# A nanobody against a phage protein, mutant by mutant

Our target was a phage protein, or possibly one domain of it.

Target sequence: MNKKRQLLQQVKVVIHKLEKDYVKDINSGILQLIYKRYKKALEILENNEDIKGITIVGGVRAYMDSYNDYPHALLEELHKAETIIKELINR

The binder was a nanobody of 121 residues, numbered here straight along the chain rather than by an antibody scheme.

Starting sequence: EVQLVESGGGVVQPGGSLRLSCAASGFSISYHIMYWYRQAAGIERELIARILYTGITQYVDSVKGRFTISRDNSENTMYLQMNSLRAEDTGLYYCAKESLSQNTDLQPDIWGQGTLVTVSS

Backbone model:
């Protein structure tokens, strides 16, 4: 599976988790920002647009800078997506 | 070109039912939050329902239990089933697509033309 398809699958995992487990939290604040960035990434990937437009890197850092809790399941999925995009851009 | 076209409005008696349709073109509704809004005369548009990417639905209290939002991704069409209609449900009904702009909340950026629903005895 190429890295682009792997990223698409992981972006979907993040969006599903946000919508199912964080549906109230995506209406404002940092989780709304993260959510909108992942939705934009989904659109870019599904339309075969330039992946340099994907801006999900920094989401884990932004969450940890804003909150004192550690939702390990969410942060793990964010980290996976960020790792894949970094590898795609760095070749 | 991105377009939304509503249909299915009409005149109905109190207690009646209508099903509205929102046909989308130029984008896939399966990847976006989609909304139903309504506007009564002299009042600003109000959000009444939304459906998320995963199919989770949310409603304002005034329509909860009476209205059901759904979609058919293969036909790129969203629906609003309206049951137990009341006089206060009269208005122009719009479907709308979420904005992914980072400078706005989840407020819509693309709207349909609206379809008129009249509930009168």
């Amino acid at each position: 599976m190429n890295k682009k398809r792997q990223l698409l699958q992981q972006v979907k995992v993040v969006i599903h988790k946000l919508e199912k487990d964080y549906v109230k939290d995506i209406n404002s604040g940092i989780l709304q920002l993260i959510y909108k960035r992942y939705k934009k990434a989904l659109e870019i990937l599904e339309n075969n647009e330039d992946i340099k437009g994907i801006t999900i890197v920094g989401g884990v850092r932004a969450y940890m800078d804003s909150y004192n809790d550690y939702p390990h399941a969410l942060l793990e999925e964010l980290h996976k997506a960020e790792t894949i995009i970094k590898e795609l851009i760095n070749r | 070109e991105v377009q939304l076209v509503e249909s299915g409005g009409g005149v109905v008696q109190p207690g009646g039912s209508l099903r509205l349709s929102c046909a989308a073109s130029g984008f896939s509704i399966s990847y976006h939050i989609m909304y139903w809004y309504r506007q009564a005369a002299g009042i600003e548009r109000e959000l009444i329902a939304r459906i998320l990417y995963t199919g989770i639905t949310q409603y304002v209290d005034s329509v909860k239990g009476r209205f059901t939002i759904s979609r058919d991704n293969s036909e790129n069409t969203m629906y609003l089933q309206m049951n137990s209609l009341r006089a206060e449900d009269t208005g122009l009904y719009y479907c709308a697509k979420e904005s992914l702009s980072q400078n706005t909340d989840l407020q819509p950026d693309i709207w349909g033309q609206g379809t008129l629903v009249t509930v009168s005895s």

The site lay mostly on helices. One stretch of the target presented I15, H16, E19 and K20, and another ran from Q32 to E46, mixing charged and hydrophobic side chains. All the structures and binding changes we will discuss were computed, not measured. Each mutant was built on, and compared with, the best design so far, which I will call the incumbent.

## 1. Y31H

We began in CDR1, where the binder's Y31 rested against target L42 and E46 and made a backbone hydrogen bond to K39. Introducing Y31H was predicted to lower binding sharply. No reliable bound structure emerged, but histidine, being smaller and more polar, may have covered the target's L42 poorly. The starting design stayed.

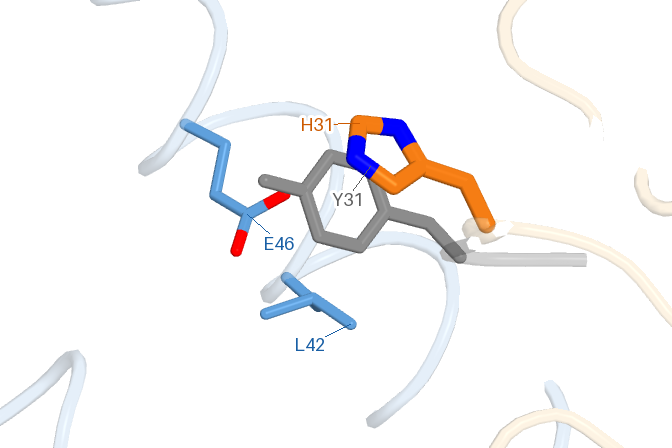
Y31H beside target L42 and E46, with the old side chain in gray, the new one in orange and target residues in blue. Only one of the repeated predictions is pictured each time, with dashes for its possible hydrogen bonds; a bond that most other predictions lack is treated as absent in the text.

## 2. Y31L

Y31L replaced the same tyrosine, next to target L42 and E46, with leucine. The predicted affinity exceeded that of the incumbent, and this mutant took its place. L31 kept the packing and the backbone bond to target K39, while the binder's Y53 lost contact with target H16. The contacts alone did not explain the gain, though a compact hydrocarbon may have fitted more neatly against the target's leucine.

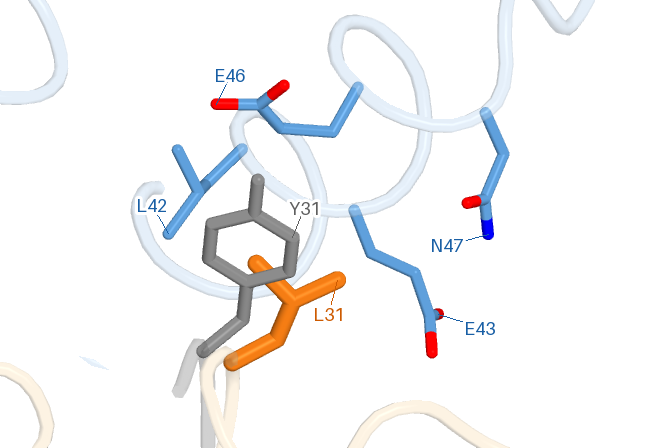
Y31L with target L42, E43, E46 and N47.

## 3. Q58F and S101I

Next came Q58F with S101I. The binder's Q58, in CDR2, only grazed target V23, and its S101, in CDR3, made a backbone hydrogen bond to target K36. In this mutant, the modelled association was far weaker than in the incumbent, with no trustworthy arrangement to inspect. Both substitutions traded a polar side chain for a larger, greasier one, and either could have been responsible.

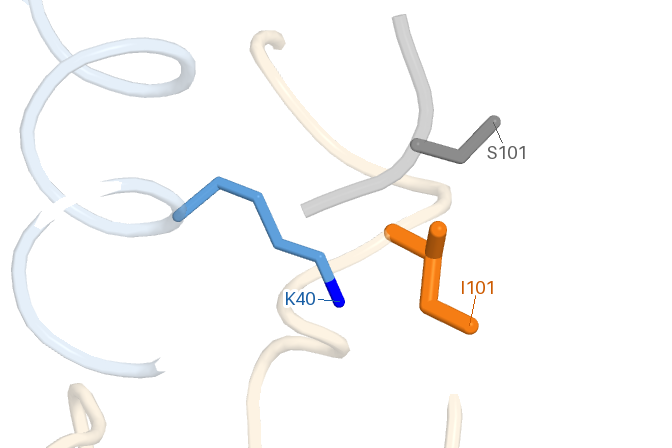
S101I near target K40, with the mutant laid onto the earlier design's pose.

## 4. L100D

In the incumbent's CDR3, L100 lay against target K39. The L100D mutant was predicted to bind far worse, and it could not be placed with confidence. You might have expected aspartate to welcome a lysine neighbour. But lysine carries its charge on a long hydrocarbon stem, and leucine probably packed along that stem in a way aspartate could not.

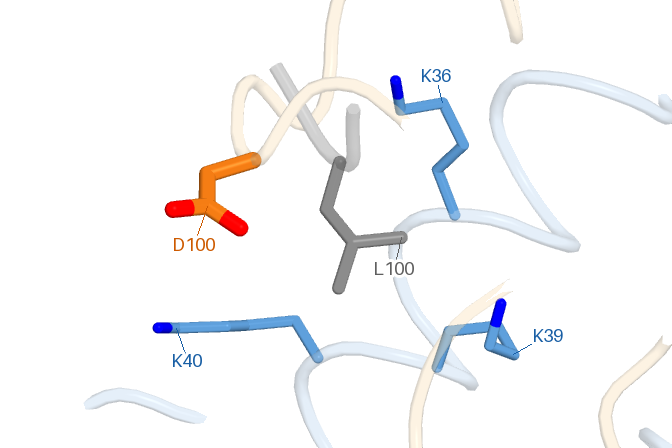
L100D with target K36, K39 and K40.

## 5. I33W and T54Y

This mutant combined I33W and T54Y. The binder's I33, in CDR1, touched target Y35. Its T54, in CDR2, sat against target H16 and E19, hydrogen bonding to E19 through both backbone and side chain. The pair left the nanobody a much weaker predicted binder, without a credible complex. Large aromatic rings may have crowded the interface, although their separate effects remained unknown.

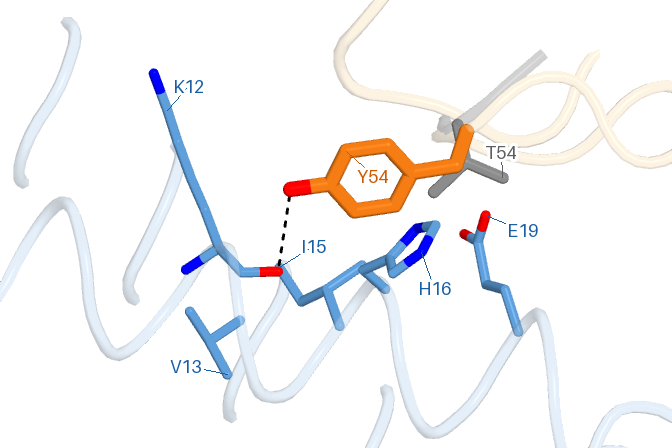
T54Y with target K12, V13, I15, H16 and E19.

## 6. Y53M

Also in CDR2, Y53 leaned on target I15 and L42, bridging the two stretches of the site, and made a backbone hydrogen bond to E19. Introducing Y53M lowered computed binding, so tyrosine stayed.

M53 preserved those contacts and also reached target K39, while the binder's T54 picked up target K20. So touching more of the target was no guarantee of a better prediction. Perhaps the broad, rigid ring filled this space better than a flexible chain did.

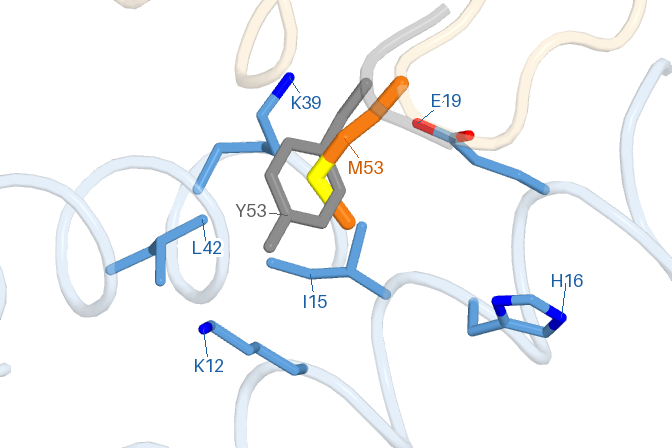
Y53M among target K12, I15, H16, E19, K39 and L42.

## 7. H32Q and L100Y

Here H32Q was paired with L100Y. The binder's H32, in CDR1, hydrogen bonded to target E43, and its L100 contacted target K39. The expected affinity trailed the incumbent's by a wide margin, and the binding geometry was left uncertain. Glutamine might have disturbed the hydrogen bond, or tyrosine might have been too bulky; this mutant alone could not tell us.

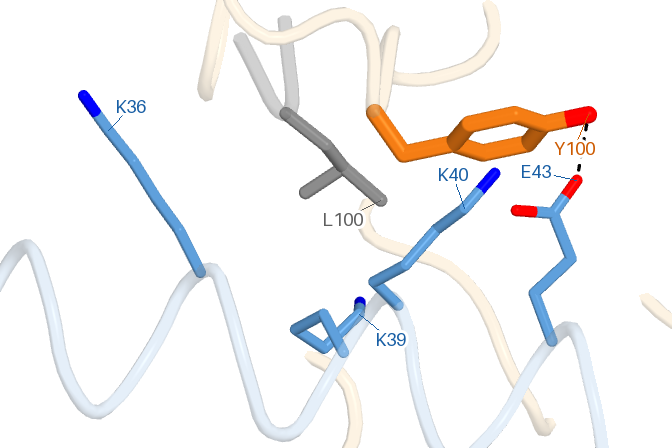
L100Y, from the double mutant, with target K36, K39, K40 and E43.

## 8. S99K

The binder's S99, in CDR3, made only glancing contact with target K36. In the S99K mutant, the predicted hold on the target was far weaker than in the incumbent. With no dependable structure, the cause was unclear. Added positive charge may have been unwelcome near a lysine-rich helix, or the longer side chain may have unsettled the loop.

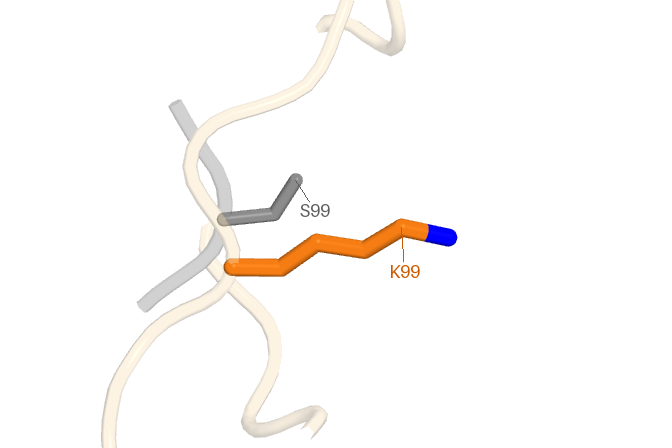
S99K, with no target residue close enough to be drawn.

## 9. T54N

Back in CDR2, T54N altered the threonine that touched target H16 and hydrogen bonded to E19. This mutant bound far worse in the prediction and had no convincing placement. Asparagine can form hydrogen bonds too, so polarity alone was apparently insufficient. Threonine's branched shape and the exact reach of its hydroxyl probably mattered.

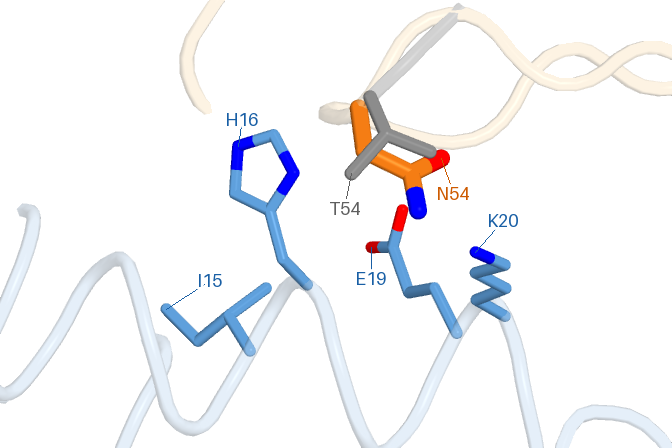
T54N laid onto the earlier design's pose, with target I15, H16, E19 and K20.

## 10. L100Y

Now L100Y came alone, replacing the binder's leucine beside target K39. It left the nanobody a far weaker binder by computation, again with no reliable complex. This substitution was therefore enough to cause a large predicted loss without H32Q, whose own effect stayed unknown. A long, flat ring presumably suited the space less well than leucine.

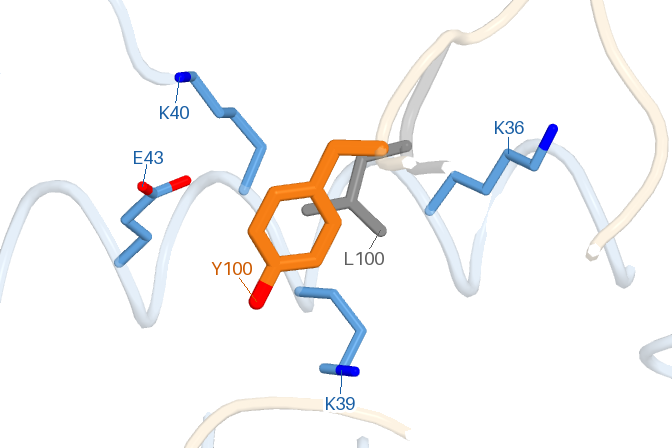
L100Y with target K36, K39, K40 and E43.

## 11. Q102D and D105S

Q102D and D105S both fell in CDR3. The binder's Q102 rested on target L33, and its D105 made a backbone hydrogen bond to target K36. Introducing the pair raised predicted binding, and both joined L31 in the new incumbent.

D102 still touched target L33 and added a salt bridge to R37, while S105 kept the backbone bond to target K36. Notice that the loop's net charge was unchanged: a negative charge had moved to where it could meet an arginine. That was a plausible reason for the gain, but neither substitution could be credited alone.

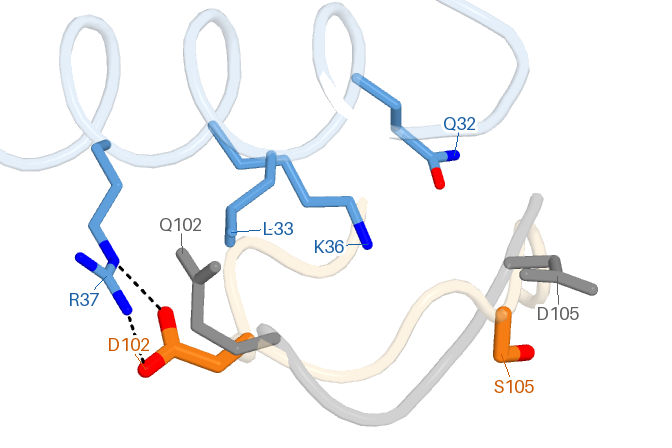
Q102D and D105S with target Q32, L33, K36 and R37.

## 12. T54M

T54M returned us to the binder's threonine against target H16 and E19. The modelled affinity fell far short of the new incumbent's, and no clear binding mode appeared. Methionine is longer and has no hydroxyl to offer the glutamate. Together with the asparagine and tyrosine mutants, this suggested a tight spot suited to a short hydrogen bond donor.

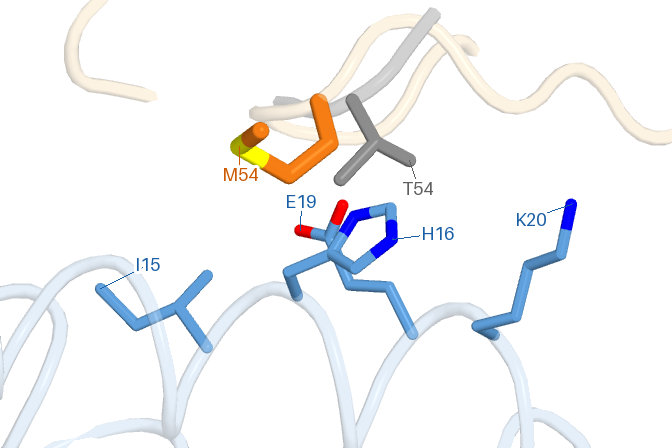
T54M with target I15, H16, E19 and K20.

## 13. L31W

The binder's L31 nestled against target L42 and E46, with its backbone bond to K39. In the L31W mutant, the computed interaction was much weaker than in the incumbent, and the new contacts could not be established. Tryptophan may simply have been too large. Of the residues tried here, leucine seemed to balance size and hydrophobicity best.

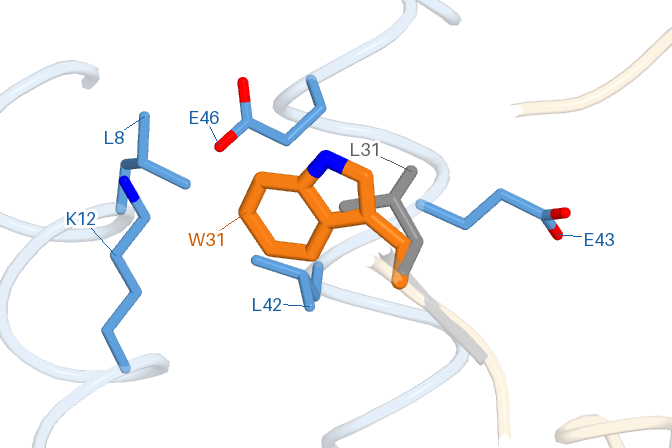
L31W laid onto the earlier design's pose, with target L8, K12, L42, E43 and E46.

## 14. L100A

L100A trimmed the binder's leucine at target K39 to a methyl side chain. The mutant was predicted to bind much worse, and its position on the target was unresolved. Alanine was probably too short to pack against the lysine. With charged, aromatic and small replacements all faring badly, this position appeared to need a medium-sized hydrocarbon.

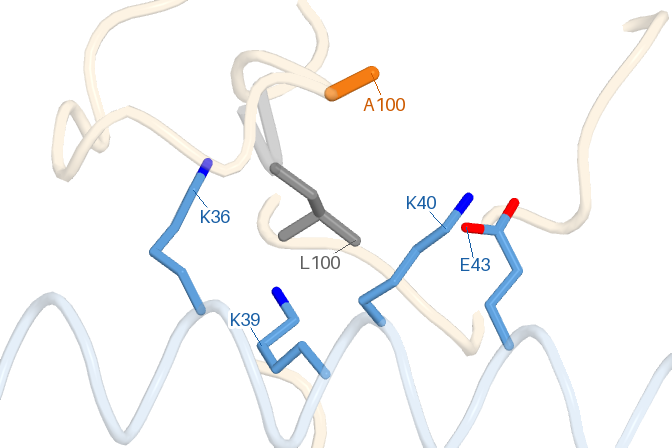
L100A with target K36, K39, K40 and E43.

## 15. Y53V and S105D

Y53V changed the binder's ring against target I15 and L42, while S105D restored aspartate at a position backbone bonded to target K36. Together they left the nanobody a far weaker predicted binder.

Both positions kept their backbone bonds, to target E19 and K36 respectively. V53 touched target I15 and K39 but no longer reached L42. Elsewhere, the binder's E98 and L106 gained packing against target K39 and K36 respectively, and its L31 lost the backbone bond to K39. Valine may have been too short to bridge the site, though S105D could also have contributed.

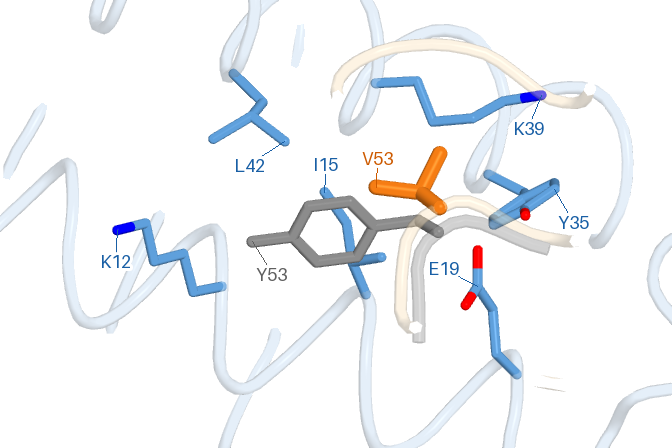
Y53V with target K12, I15, E19, Y35, K39 and L42.

## 16. D102Y

The binder's D102 touched target L33 and formed the salt bridge with R37. Introducing D102Y was predicted to lower binding, so aspartate stayed. Y102 lay against target R37 and hydrogen bonded to target T55, but gave up both the salt bridge and the L33 contact. Those new interactions apparently did not compensate, which supported a role for charge pairing here.

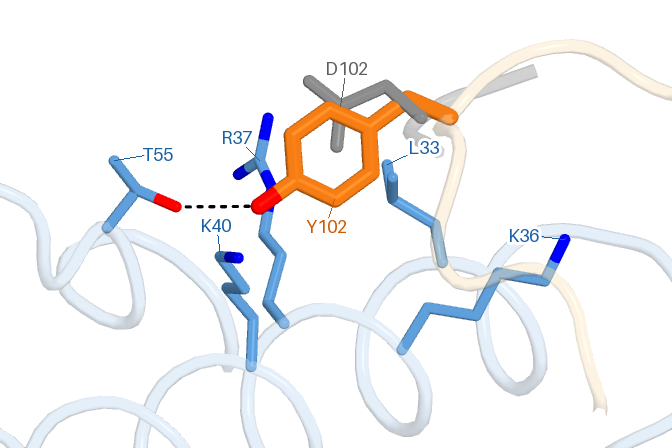
D102Y with target L33, K36, R37, K40 and T55.

## What this target wanted from a binder

The best design overall was mutant 11, carrying Y31L, Q102D and D105S. It was predicted to bind far better than the start, with moderate confidence in the modelled interface.

Final sequence: EVQLVESGGGVVQPGGSLRLSCAASGFSISLHIMYWYRQAAGIERELIARILYTGITQYVDSVKGRFTISRDNSENTMYLQMNSLRAEDTGLYYCAKESLSDNTSLQPDIWGQGTLVTVSS

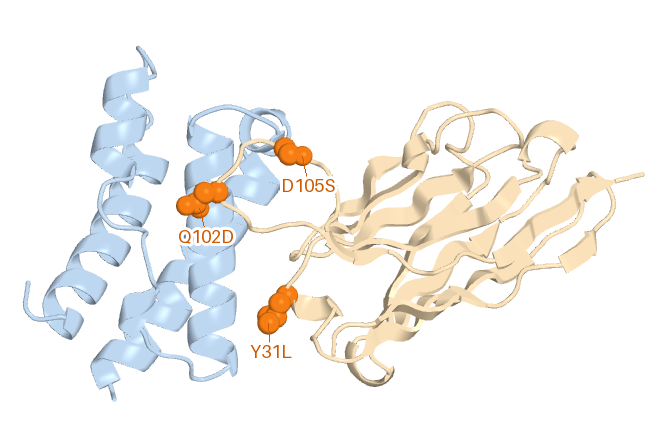
The whole final complex, with the target in pale blue, the binder in pale orange and side chains that differ from the start as orange spheres.

So what should you take away? In CDR1, the predictions favored a medium-sized aliphatic residue, L31, against target L42 and E46. In CDR2, they favored the aromatic Y53 across target I15 and L42, and the short, hydroxyl-bearing T54 at target E19. In CDR3, they favored L100 against target K39 and the acidic D102 facing target R37, accompanied by serine at binder position 105.

Around these, the modelled binder held target E43 with H32, Y35 with I33, N27 with R50 and K39 through a salt bridge from E98, while CDR3 made backbone hydrogen bonds to target K36. Those contacts were never probed individually.

The predictions argued against histidine or tryptophan at binder position 31, against giving up the ring at 53, and against every replacement tried at 54 and 100. They also disfavored lysine at 99 and tyrosine at 102. Overall, they favored side chains that matched the available space, and an acid where it could reach a basic partner without sacrificing hydrophobic packing.